# Mutating a minibinder against Endonuclease I

Target, Endonuclease I: MRTRKKNQAEAYRSKFEKRIASALSGAGVSFSYEDMRLKYTRVCHYTPDFILGNGVVLEVKGFWKPSDRTKHLMVRRDNPALDIRFVFQRAKNTLSKKSKTTYGDWCDKHGFLWCEREIPISWLQ

Starting minibinder: LSAAEIRFIIAILDIIIEIIQDYVMENFNDEEEMSEQADMYAYQYGYEYLYDKYAGYSEEERRLMEDLMRLEARLMILRLYLVFQLQ

Every structure and binding outcome described here was predicted by computation rather than measured.

1. The first mutant of the binder was p.Asp22Tyr/p.Gly46Glu. Asp22, in helix 1, had formed a salt bridge with target Arg90, while the loop residue Gly46 had grazed target Met74 and Arg77. The pair was predicted to be damaging, and the starting design remained the incumbent. No reliable pose emerged. Tyrosine cannot supply the charge that paired with the arginine, although replacing a flexible glycine may also have mattered.

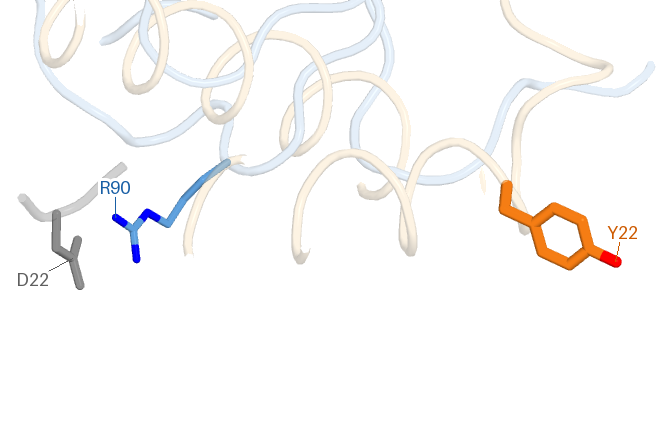
Close-up of p.Asp22Tyr laid onto the earlier pose, with the old side chain gray, the new one orange and target Arg90 blue. Throughout, dashed lines are the polar contacts of just the one model drawn; some don't hold up in repeat predictions, and the text doesn't count them.

2. In p.Asp14Gln/p.Asn29Ile, helix 1 exchanged an aspartate that hydrogen-bonded to target Gln89, and the following loop exchanged an asparagine that rested against target Phe63. The mutant scored below the incumbent and could not be placed with confidence. Either polar side chain may have helped to position the binder.

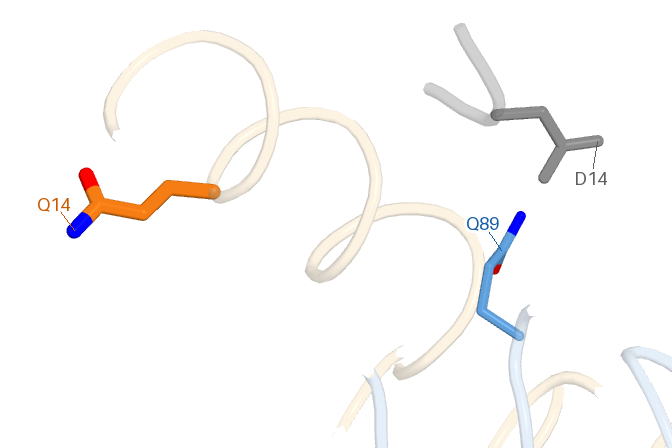
The p.Asp14Gln mutation, overlaid on the earlier pose beside target Gln89.

3. The mutation p.Met65Tyr altered a helix 4 residue with no consistent target contact. It scored about level with the incumbent and was not kept. Its pose was uncertain, so contacts could not explain the result.

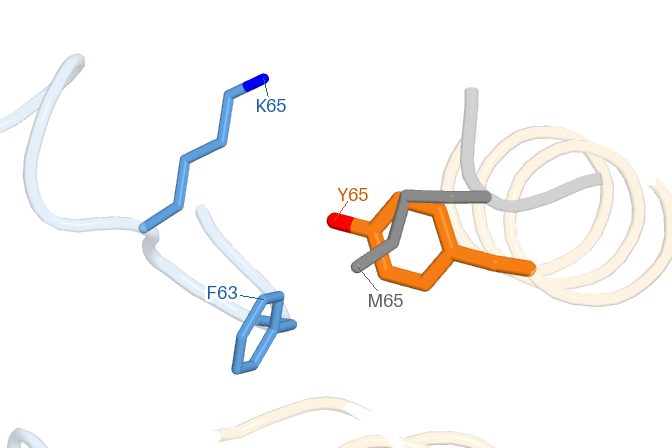
Close-up of p.Met65Tyr with target Phe63 and Lys65.

4. Also in helix 4, p.Met76Asp replaced a methionine lying across target Val60, Lys61, Gly62 and Gln89. Predicted affinity was lower, and no dependable pose was found. A short, charged aspartate was probably unable to cover this surface and costly to remove from water.

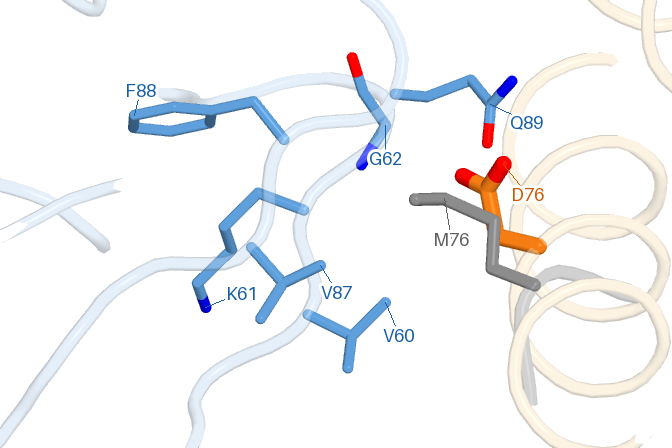
The p.Met76Asp mutation among target Val60, Lys61, Gly62, Val87, Phe88 and Gln89.

5. Next came p.Ile17Leu/p.Asp39Met. Ile17, in helix 1, had touched target Gln89. Asp39, in helix 2, had paired with target Arg69, hydrogen-bonded to target Thr70 and Trp106, and lain against target Leu73 and Trp106. The mutant was predicted to be advantageous and became the incumbent. Leu17 kept the old contact, Met39 met target Pro66 and Thr70, and the pose shifted. Binder Asn29 gained hydrogen bonds to the target backbone at Thr94 and Lys97, and binder Glu36 gained one to target His110, while binder Glu18 lost its links to target Gln89 and Arg117. The new seating may explain the gain, but neither mutation was tested alone.

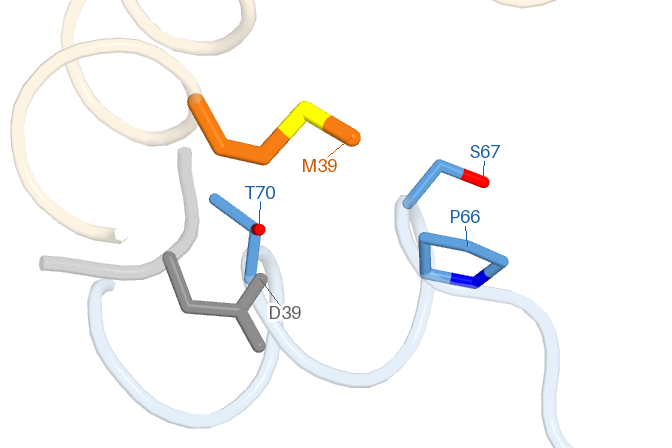
The p.Asp39Met mutation near target Pro66, Ser67 and Thr70, with the old binder laid onto the new pose.

6. The mutant p.Glu66Phe/p.Glu72Gly changed two helix 4 glutamates. Glu66 had no stable partner, whereas Glu72 had leaned on target Gly62 and hydrogen-bonded to the backbone of target Phe63. It scored below the incumbent, without a trustworthy pose. Losing that bond and loosening the helix with glycine were plausible causes, though the phenylalanine could have contributed.

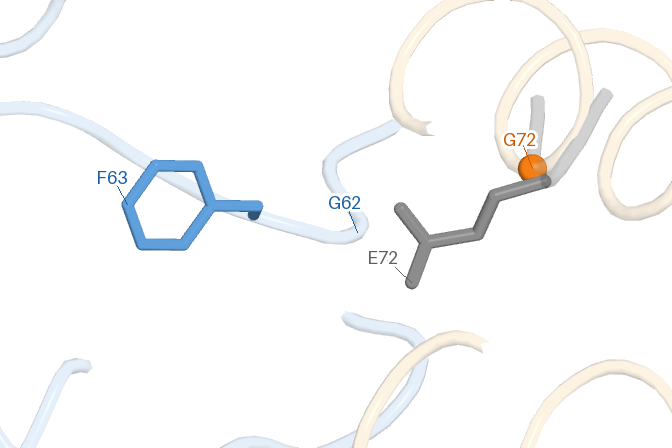
Close-up of p.Glu72Gly with target Gly62 and Phe63.

7. With p.Ala73Lys, a long, positive side chain replaced a helix 4 alanine that had made no lasting target contact. Predicted affinity was far higher, and this mutant became the incumbent. Lys73 formed a salt bridge with target Asp49. Reaching that carboxylate apparently outweighed any repulsion from nearby target Lys61.

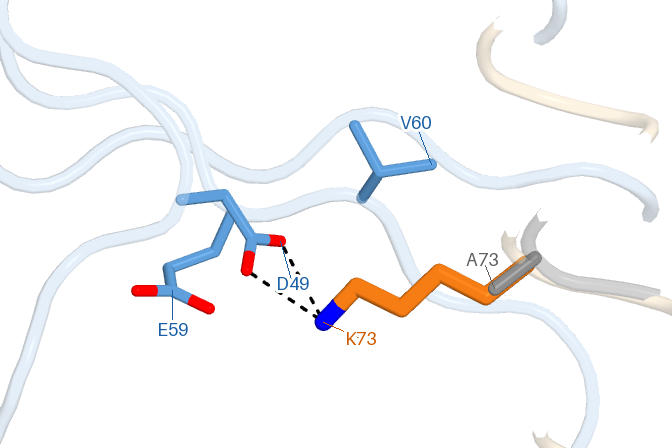
The p.Ala73Lys mutation with target Asp49, Glu59 and Val60.

8. The loop mutation p.Asp30Pro replaced an aspartate that had lain against target Lys97 in a salt bridge. It scored above the incumbent and was carried forward. Pro30 made a backbone-to-backbone hydrogen bond with that lysine, while binder Asn29 lost its equivalent bond and gained a hydrogen bond to target Thr94. Binder Glu31 also reached target Lys97. Proline restricts the backbone and may have favored a loop shape suited to this surface.

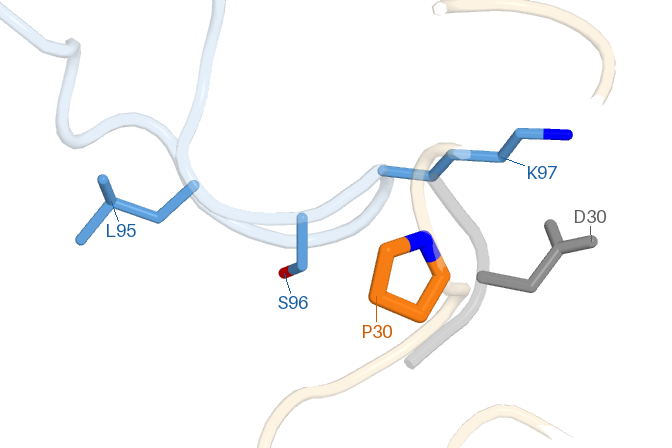
Close-up of p.Asp30Pro with target Leu95, Ser96 and Lys97.

9. In helix 1, p.Gln21Asn/p.Val24Leu shortened one side chain and enlarged another. Gln21 had touched target Gly62, Gln89 and Arg90 and hydrogen-bonded to target Asn93; Val24 had touched target Phe63. The pair was predicted to be tolerated, with no gain, and was not adopted. Asn21 traded the glycine contact for a hydrogen bond to target Arg90, and Leu24 stayed on the same ring. These small changes may have balanced out.

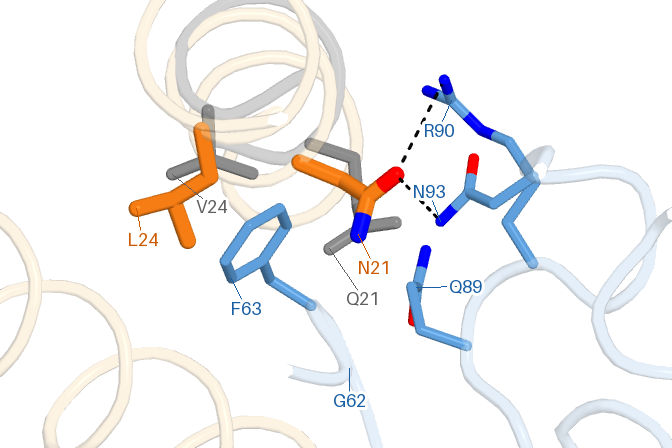
The p.Gln21Asn/p.Val24Leu pair with target Gly62, Phe63, Gln89, Arg90 and Asn93.

10. The mutation p.Tyr41Trp enlarged a helix 2 aromatic residue that lacked a regular target partner. Predicted affinity was essentially unchanged, and the incumbent stayed. Although binder Glu31 gained a salt bridge to target Lys97, the tryptophan found no partner either, which probably explained its indifference.

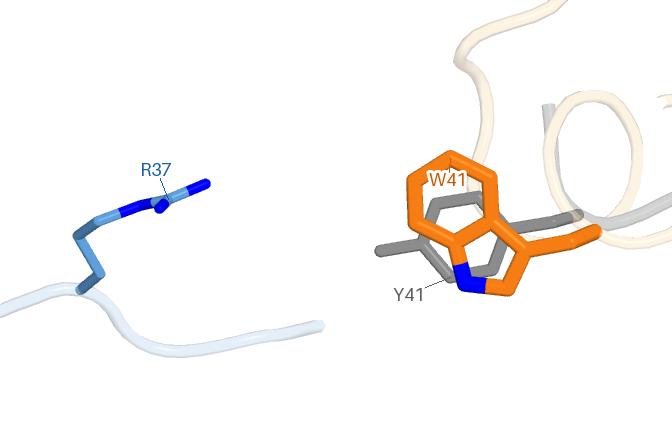
Close-up of p.Tyr41Trp with target Arg37.

11. The mutant p.Gln21Asn/p.Gln44Glu again changed the glutamine bonded to target Asn93, together with a helix 2 glutamine that had brushed target Met74 and Arg77. It scored level with the incumbent and was set aside. Asn21 hydrogen-bonded to target Arg90 and Asn93, and Glu44 formed a salt bridge with target Arg77. That charge pair may only have repaid the cost of displacing water.

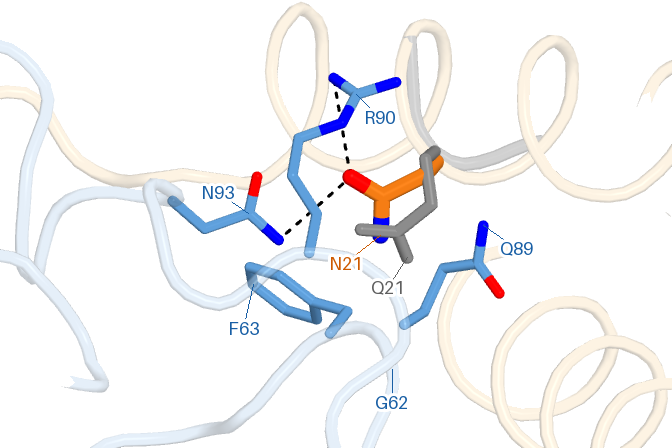
The p.Gln21Asn mutation with target Gly62, Phe63, Gln89, Arg90 and Asn93.

12. In p.Glu18Asp, the helix 1 acid that paired with target Arg90 was shortened. The change was predicted to be tolerated but did not displace the incumbent. Asp18 kept the salt bridge and added a backbone hydrogen bond with the same arginine, suggesting that either length served.

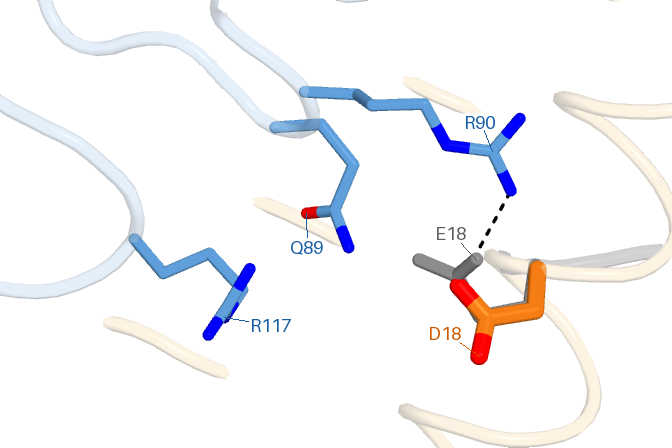
Close-up of p.Glu18Asp with target Gln89, Arg90 and Arg117.

13. The mutation p.Glu66Asp shortened a helix 4 glutamate that by now skimmed target Lys65. Predicted affinity hardly moved, and the incumbent was retained. Asp66 formed a salt bridge with that lysine, a benefit perhaps offset by aspartate's weaker preference for helices.

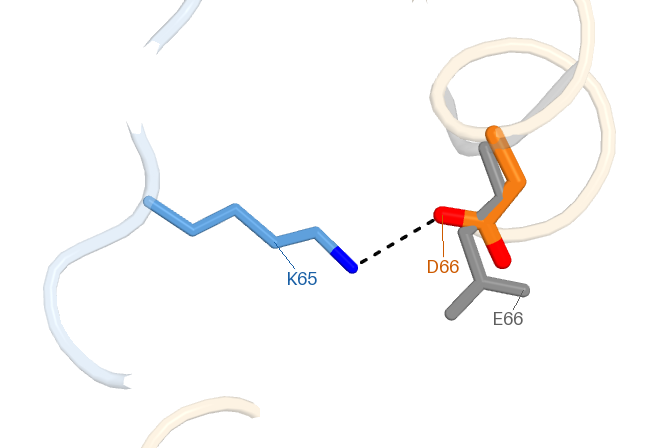
The p.Glu66Asp mutation beside target Lys65.

14. The mutant p.Gln21Asn/p.Lys53Pro changed the glutamine that touched target Gly62, Gln89, Arg90 and Asn93, plus a loop lysine without a persistent contact. It was predicted to be advantageous and became the incumbent. Asn21 again hydrogen-bonded to target Arg90 and Asn93, and Pro53 only grazed target Pro66. Binder Pro30 now met target Pro66, and binder Glu33 left target Arg69 for hydrogen bonds with target Ser96 and Ser99. Since Asn21 had brought no gain in its other pairings, loop stiffening by Pro53 was a reasonable explanation, but no mutant isolated it.

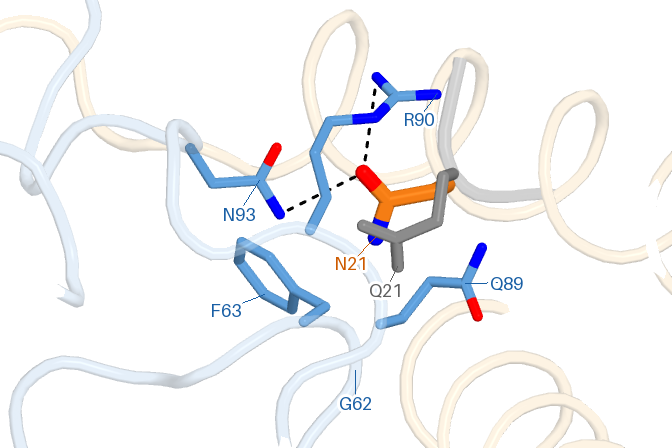
Close-up of p.Gln21Asn with target Gly62, Phe63, Gln89, Arg90 and Asn93.

15. Two leucines entered with p.Glu31Leu/p.Tyr43Leu. The loop residue Glu31 had paired with target Lys97 and shared a backbone hydrogen bond with target Lys98; Tyr43, in helix 2, had covered target Ser67, Thr70 and Met74. The mutant scored on a par with the incumbent, which stayed. Leu31 lost the salt bridge but made backbone bonds with target Ser96, Lys97 and Lys98, while Leu43 kept the tyrosine's partners and added target Lys71. Backbone pairing and nonpolar packing seemed sufficient here.

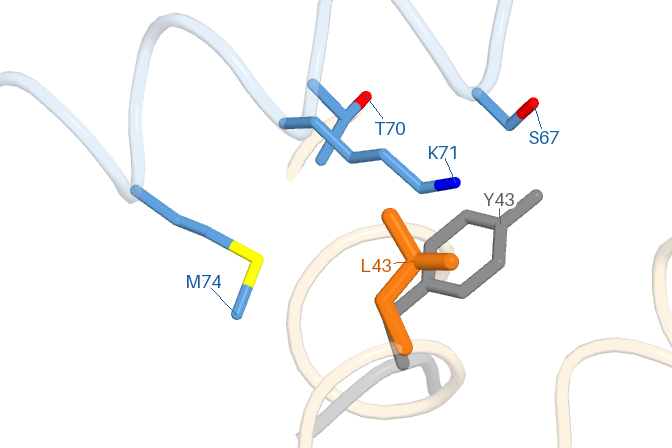
The p.Tyr43Leu mutation with target Ser67, Thr70, Lys71 and Met74.

16. In p.Glu31His/p.Glu33Leu, two loop acids were replaced. Glu31 had engaged target Lys97 and Lys98, and Glu33 had engaged target Leu95, Ser96 and Ser99. The pair was predicted to be tolerated, leaving the incumbent in place. His31 bonded backbone to backbone with both lysines, and Leu33 nestled against target Pro66, Leu95 and Ser96. Again, the loop's path appeared to matter more than its charge.

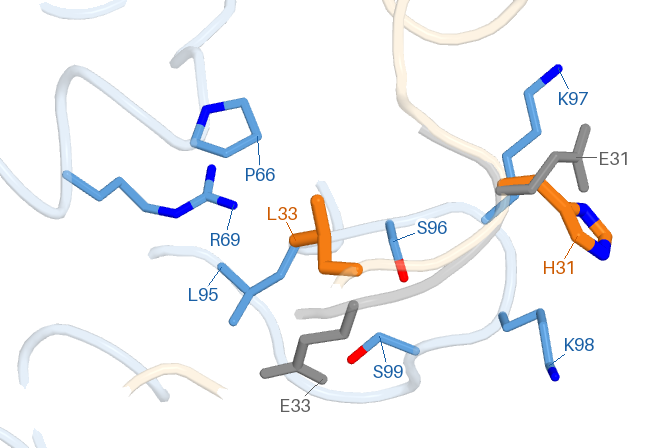
The p.Glu31His/p.Glu33Leu pair with target Pro66, Arg69 and Leu95 through Ser99.

17. The mutation p.Leu80Met exchanged a helix 4 leucine that had rested on target Val87 and Ile119. Predicted affinity was about the same, and the incumbent stood. Met80 touched target Val60 and Ile119, so this nonpolar patch seemed to accept either side chain.

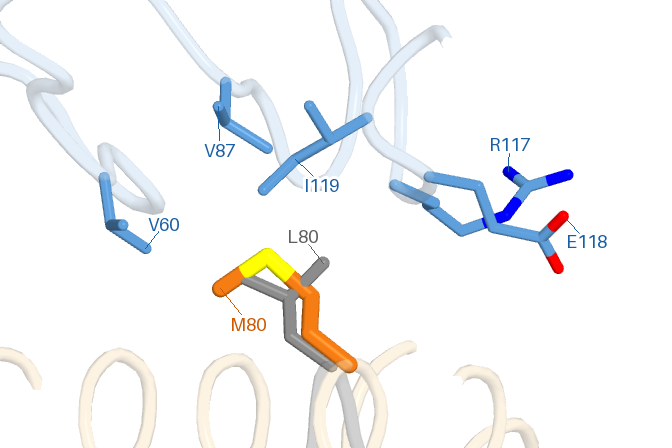
Close-up of p.Leu80Met with target Val60, Val87, Arg117, Glu118 and Ile119.

The best design was mutant 14, which carried p.Ile17Leu/p.Gln21Asn/p.Asp30Pro/p.Asp39Met/p.Lys53Pro/p.Ala73Lys. Its predicted affinity was far higher than that of the start, and its interface was modelled with confidence.

Best design: LSAAEIRFIIAILDIILEIINDYVMENFNPEEEMSEQAMMYAYQYGYEYLYDPYAGYSEEERRLMEDLMRLEKRLMILRLYLVFQLQ

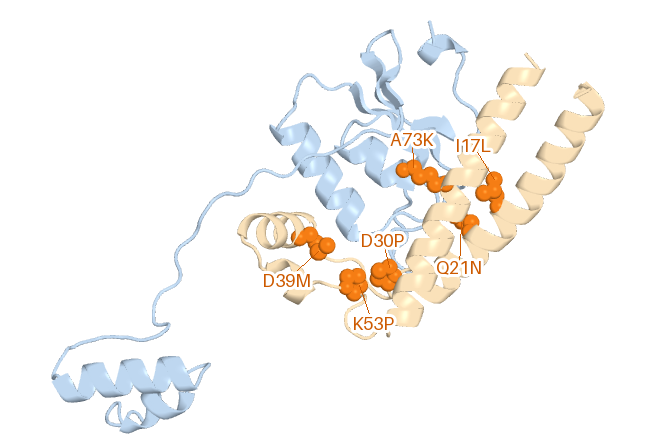
The whole complex, with the target pale blue, the binder pale orange and side chains that differ from the start as orange spheres.

Against this target, the predictions favored a binder whose helix 4 combined nonpolar packing with a well-placed positive charge. Binder Lys73, opposite target Asp49, gave the clearest single gain. Binder Met76 covered the surface around target Val60, and either leucine or methionine at binder position 80 suited target Ile119. Binder Glu72 supplied a hydrogen bond to the backbone of target Phe63, a residue also contacted by binder Val24, Met25, Phe28, Met65 and Met69.

In helix 1, the favored designs had an amide at position 21 for target Asn93 and an acid at position 22 for target Arg90. In the following loop, the predictions favored Pro30 and backbone pairing with target Lys97 and Lys98, while the charges at binder positions 31 and 33 appeared dispensable. Binder Leu17, Asn21, Met39 and Pro53 were supported only in combinations.

The predictions argued against aspartate at binder position 76. They also cautioned against removing the binder's acids at positions 14, 22 and 72, although each of those losses came with a second mutation. Extra salt bridges from binder positions 44 and 66 brought no predicted gain, so a new charge pair was not by itself a sign of a better design.